User: The target is a thioesterase superfamily protein: MDNGICEAVVKHDKKYDGIYESFHGGLLMTVADSISAFALLTLAGAEAKITTTDMNIRFLAACRTDVRAVARVIKHGRTLAPVAVDLYDMNNVHVAVAQVNYIILKPFNG

The starting nanobody, numbered sequentially, is: DVQLVESGGGLVQPGGSLRLSCAASESIAGIRTLAWYRQGPGEQRELVAVIVLNILEIYADSVKGRFTISRDNAKNMVYLLMSNLRPEDTAVYYCNRIGPEPWGQGTQVTVSS

Model: Every structure and binding call here is predicted by computation, not measured.

User: I'm tempted to drop the mutant with I58L, Y59F and I98V. Would that mean missing a better predicted binder?

Model: No, predicted binding is about the same, so the starting design remains the template. In CDR2, L58 keeps target M1, I35 and F38 but loses C6, while F59 retains the backbone hydrogen bond to M1. In CDR3, V98 still meets F38. Binder D61 loses M1, but these conservative swaps seem tolerated.

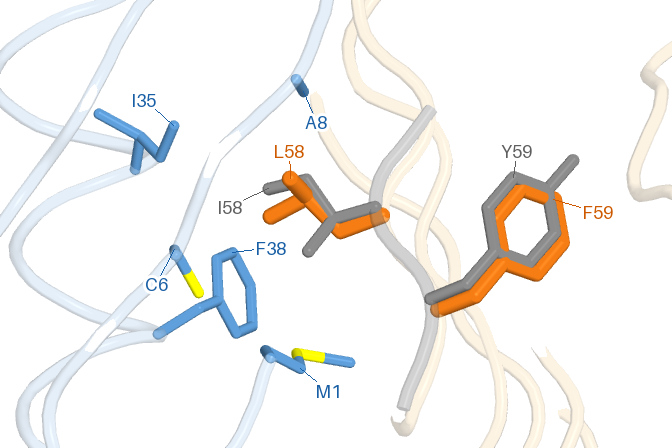
I58L and Y59F near target M1, C6, I35 and F38, with old side chains gray, new ones orange and target residues blue. These views use one predicted model apiece and draw its polar contacts as dashes; some don't hold up in repeat predictions, and the text doesn't count them.

User: Does I98F alone retain less predicted affinity than the template?

Model: No, about the same, and the template stays. The larger ring keeps target F38 and also reaches L41, without an evident benefit.

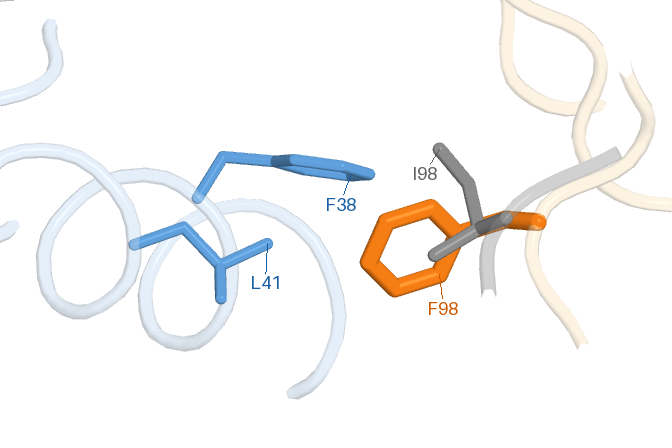
I98F beside target F38 and L41.

User: What's your best estimate: does L56V strengthen, weaken or preserve binding?

Model: Preserves it, by this prediction, so the template is unchanged. Valine in this CDR2 position rests against target V10 as leucine does. Binder K64 loses its hydrogen bond to the target's E7 backbone, apparently at little cost.

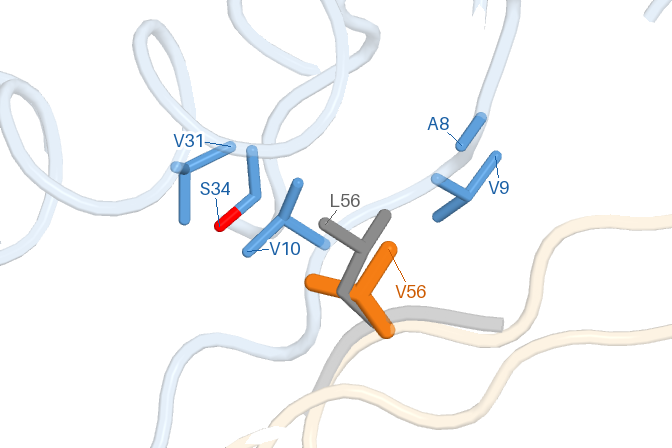
L56V near target A8, V10 and V31.

User: Give a verdict on N54W, I55T and L56S together: tighter, looser or the same?

Model: Much looser, as modelled, so none is kept. Binder N54 only grazes target K11, whereas W54 lies against Y16. But T55 gives up isoleucine's packing with K11 and L27, keeping V10 and the backbone bond to K11. S56 still touches V10, and binder V52 loses target S34. Small polar side chains probably cover this greasy patch poorly, though no single swap can be blamed.

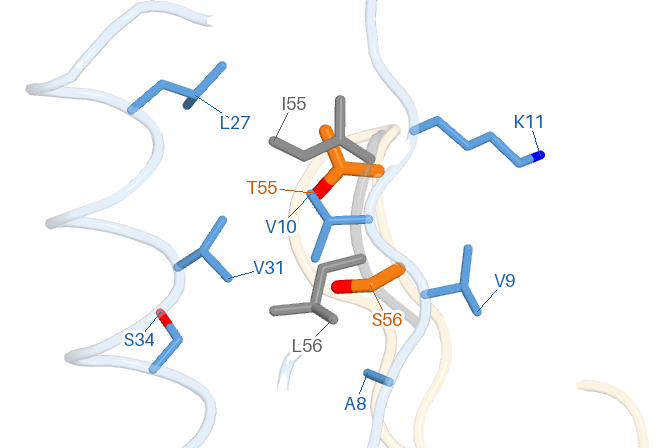
I55T and L56S near target V10, K11 and L27.

User: Suppose I drop the mutant with V50M, I55Q and Y59H. Am I missing a better binder?

Model: No, drop it; predicted binding declines. In CDR2, M50 adds target S34 to its F38 contact. However, Q55 trades V10, K11 and L27 for Y16, and the backbone bonds from 55 to K11 and from 59 to M1 both disappear. Losing these anchors plausibly outweighs the additions.

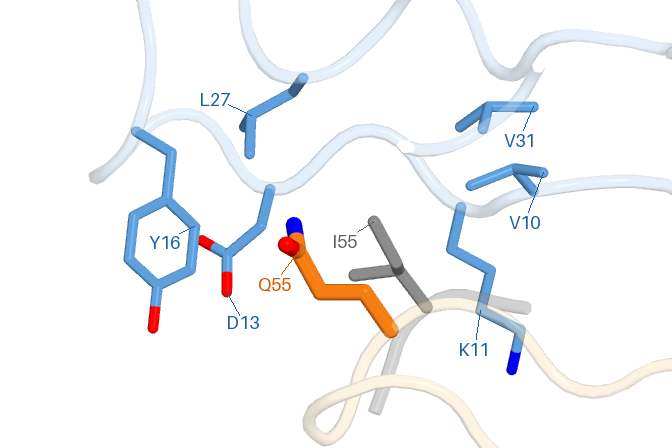
I55Q near target V10, K11, Y16 and L27.

User: Does the mutant with R32D, L56W and Y59M retain less affinity than the template?

Model: Yes, far less in the prediction, and it is set aside. In CDR1, R32 just brushes target T30, and D32 has no stable partner. M59 keeps the backbone bond to M1. W56 adds V31 to V10, but binder L47, V52 and I58 lose target F38, S34 and I35, respectively. The bulky ring may displace its neighbors, though the charge reversal could also matter.

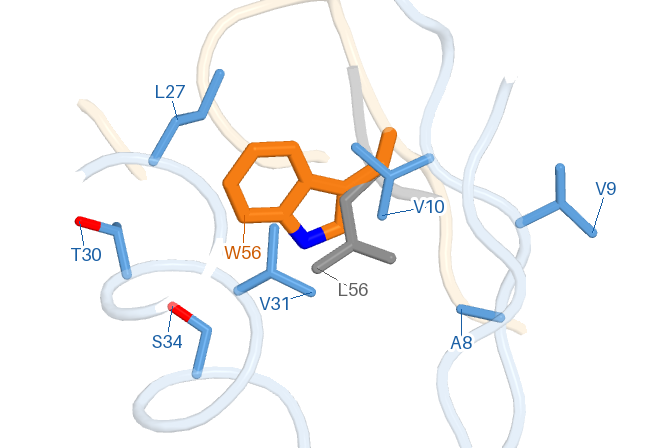
L56W near target V10, V31 and S34.

User: Would you estimate that N54D, L56M and I98F together strengthen, weaken or preserve binding?

Model: Strengthen it, by this prediction, and all three enter the template. D54 replaces a glancing contact with a salt bridge to target K15 and a hydrogen bond to Y16, despite the like charge of nearby D13. Flexible M56 extends beyond V10 to A8, V31 and I35. F98 again adds L41, and binder I55 gains Y16. Since I98F alone makes little difference, the CDR2 swaps are the likelier cause, but their shares can't be separated.

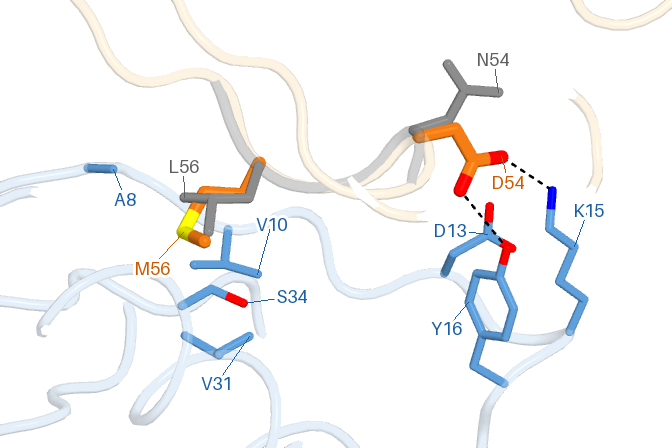
L56M and N54D near target A8, V10, D13, K15, Y16 and V31.

User: What's the verdict on Y59W, F98L and G99I: tighter, looser or the same?

Model: Looser, as computed, so the template stands. W59 preserves the backbone bond to target M1, and L98 keeps F38 but loses L41. Neither glycine nor isoleucine at CDR3 position 99 holds a steady contact. The contacts don't explain the decline well, since gaining L41 earlier brings no clear benefit.

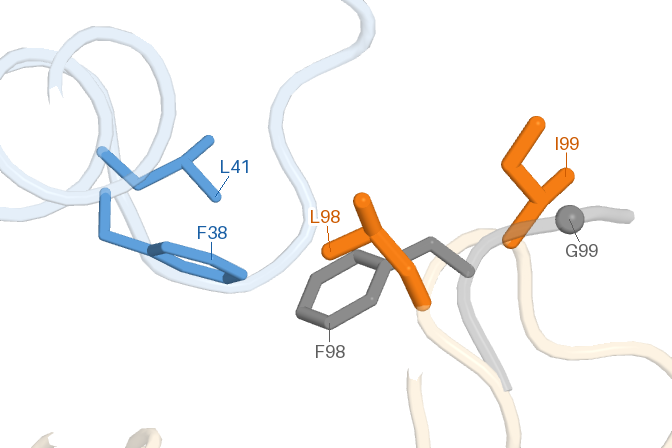
F98L and G99I with target F38 and L41.

User: If I cut the mutant with I55F, I58L and Y59S, do I lose a better binder?

Model: No, cut it; predicted binding falls sharply. F55 exchanges target Y16 for V31, which binder M56 loses. L58 exchanges I35 for A8, and S59 keeps the backbone bond to M1. Framework R45 and L47 also lose target E47 and F38. I58L is tolerated in an earlier combination, so suspicion falls more on crowding by the ring at 55 or on the small serine at 59.

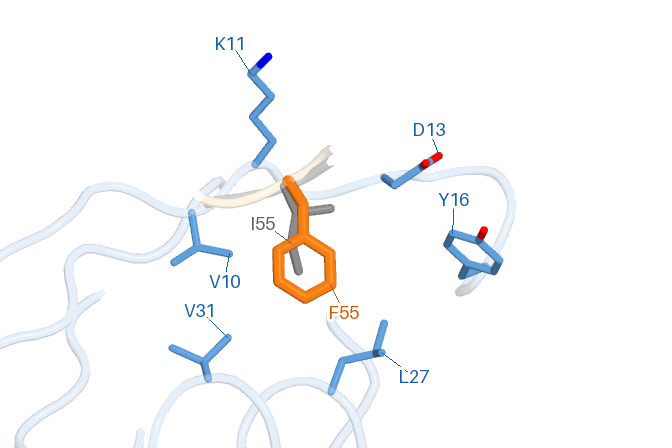
I55F near target V10, Y16, L27 and V31.

User: Does I58W retain less affinity than the template?

Model: Yes, it is predicted to retain less and isn't adopted. Tryptophan keeps target C6 and F38 and reaches T42, but gives up M1 and I35. Binder T33 and L47 lose F38, although V52 gains it. This lone swap suggests that a large ring at 58 disturbs the packing around F38.

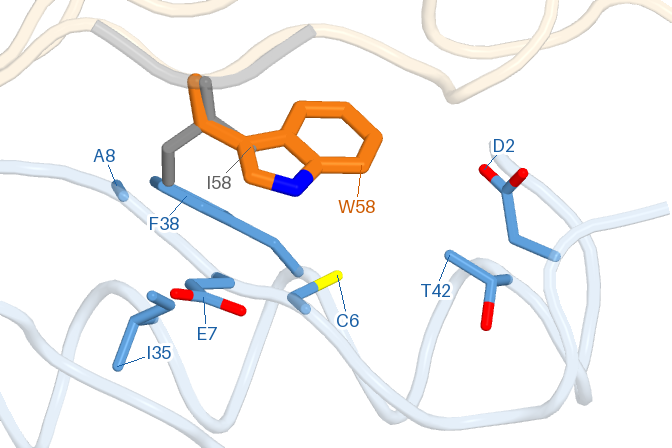
I58W near target C6, I35, F38 and T42.

User: What do you estimate for D54A, M56I and I58M: stronger, weaker or preserved binding?

Model: Much weaker, by this prediction, so the template holds. A54 cannot form the salt bridge to target K15 or the hydrogen bond to Y16. I56 keeps V10 and V31 but misses A8 and I35, and M58 loses M1. The decline fits the idea that D54 and M56 are useful, without isolating either.

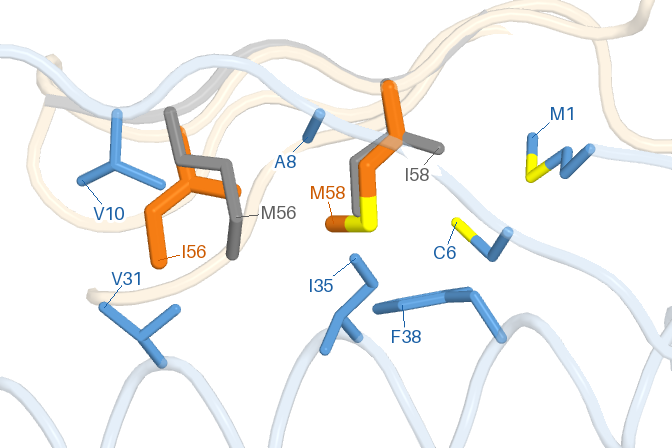
I58M and M56I near target M1, A8, V10, V31, I35 and F38.

User: Tighter, looser or the same for D54I, I58Y and F98S?

Model: Far looser, as predicted, and none carries forward. The mutant has no reliable modelled placement, so its contacts are unknown. It removes the charge facing target K15, puts a ring beside I35 and takes away the one against F38 and L41. Any of these could contribute.

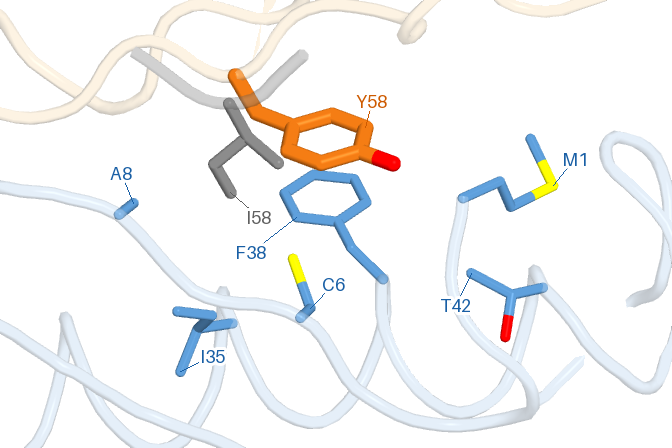
I58Y near target C6, I35 and F38.

User: I'm inclined to leave out T33R. Would I be missing a better binder?

Model: Yes, keep it; it is predicted to bind better and joins the template. In CDR1, threonine leans on target F38, whereas arginine hydrogen-bonds to S34. Binder L47 gains L41, F98 gains A37, and K64 regains the E7 backbone, while L47 and I58 lose M1 and M56 loses I35. The gain belongs to this swap, perhaps through both the new bond and the resettled interface.

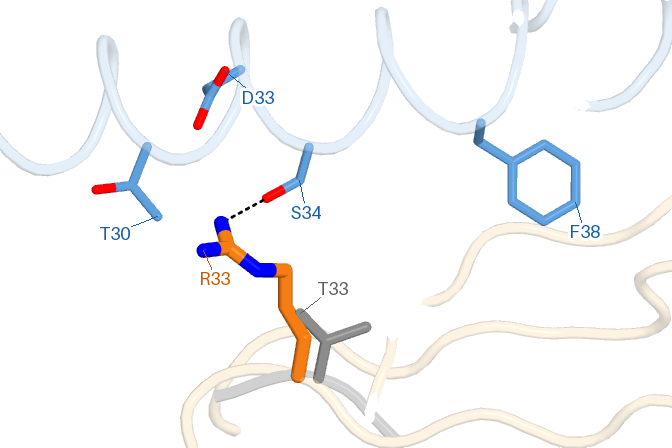
T33R near target T30, D33, S34 and F38.

User: Does the mutant with M56N, I58L and Y59I retain less affinity than this template?

Model: Yes, much less as modelled, so it is discarded. N56 keeps target V10 and hydrogen-bonds to the K11 backbone, but loses A8 and V31. Binder I55 loses its own K11 bond, along with V10 and L27. L58 adds S34, and position 59 only skims F38 either way. A polar residue at 56 may be unseating the loop from the hydrophobic patch.

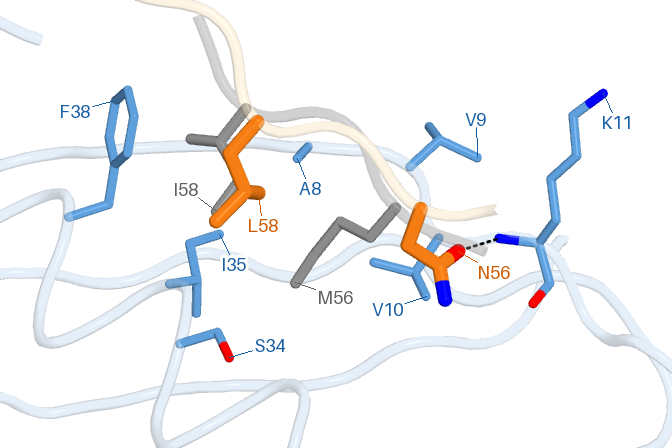
I58L and M56N near target A8, V10, K11, I35 and F38.

User: By your estimate, does E57T strengthen, weaken or preserve binding?

Model: Preserves it, in this prediction, and the template keeps E57. Both side chains hardly reach target A8, so this CDR2 position probably contributes little directly.

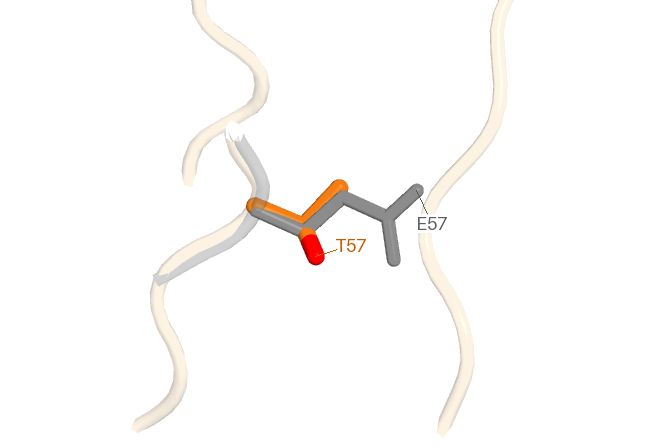
E57T, with no target residue close enough to be drawn.

User: And the verdict on R33P, I55G and I58T: tighter, looser or the same?

Model: Much looser, as computed, leaving the template unchanged. No dependable binding arrangement emerges. Proline cannot make arginine's bond to target S34, glycine has no side chain to cover V10, Y16 and L27, and threonine offers I35 and F38 less nonpolar surface. The collapse may reflect these combined losses.

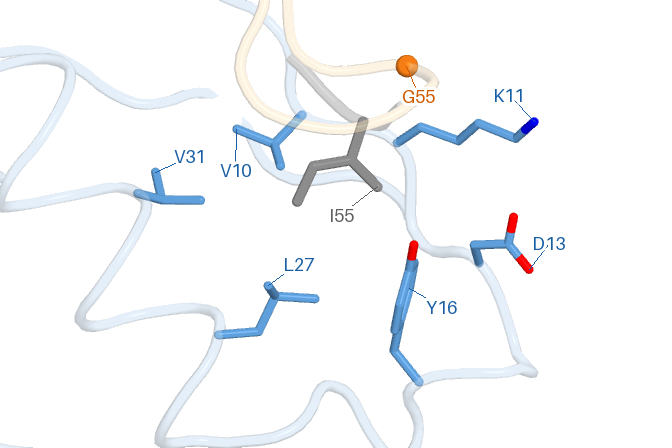
I55G, with the mutant laid onto the template's pose, near target V10, K11, Y16 and L27.

User: Which design comes out best, and what does this target want?

Model: The best predicted binder carries T33R, N54D, L56M and I98F: DVQLVESGGGLVQPGGSLRLSCAASESIAGIRRLAWYRQGPGEQRELVAVIVLDIMEIYADSVKGRFTISRDNAKNMVYLLMSNLRPEDTAVYYCNRFGPEPWGQGTQVTVSS

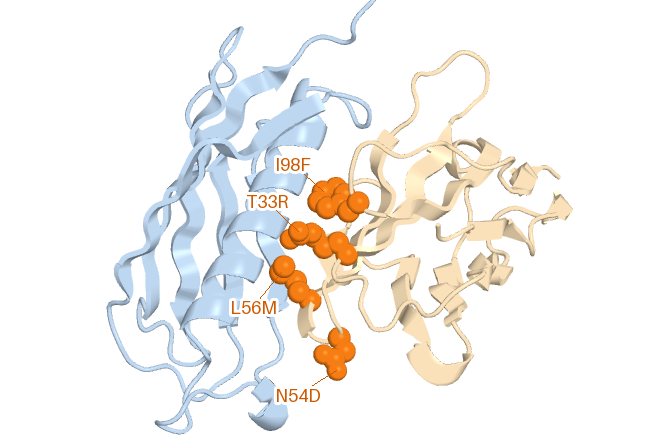
The whole final complex, with the target pale blue, the binder pale orange and side chains that differ from the start as orange spheres.

The predictions favor nonpolar cover over two target patches. Binder I55 and M56 cover A8, V10, L27 and V31, with a backbone bond from I55 to K11. Binder L47, V50, I58 and F98 surround F38 and reach I35, A37 and L41. Position 58 suits a medium aliphatic side chain, while 98 accepts isoleucine or phenylalanine.

Around these patches, the predictions favor arginine at binder 33, bonding to target S34, and aspartate at 54, pairing with K15 and Y16. Only T33R is shown to improve predicted binding on its own.

They disfavor tryptophan at 58. Less certainly, because the swaps come in groups, they also disfavor polar residues or large rings at 55 and 56, and removing the acid at 54.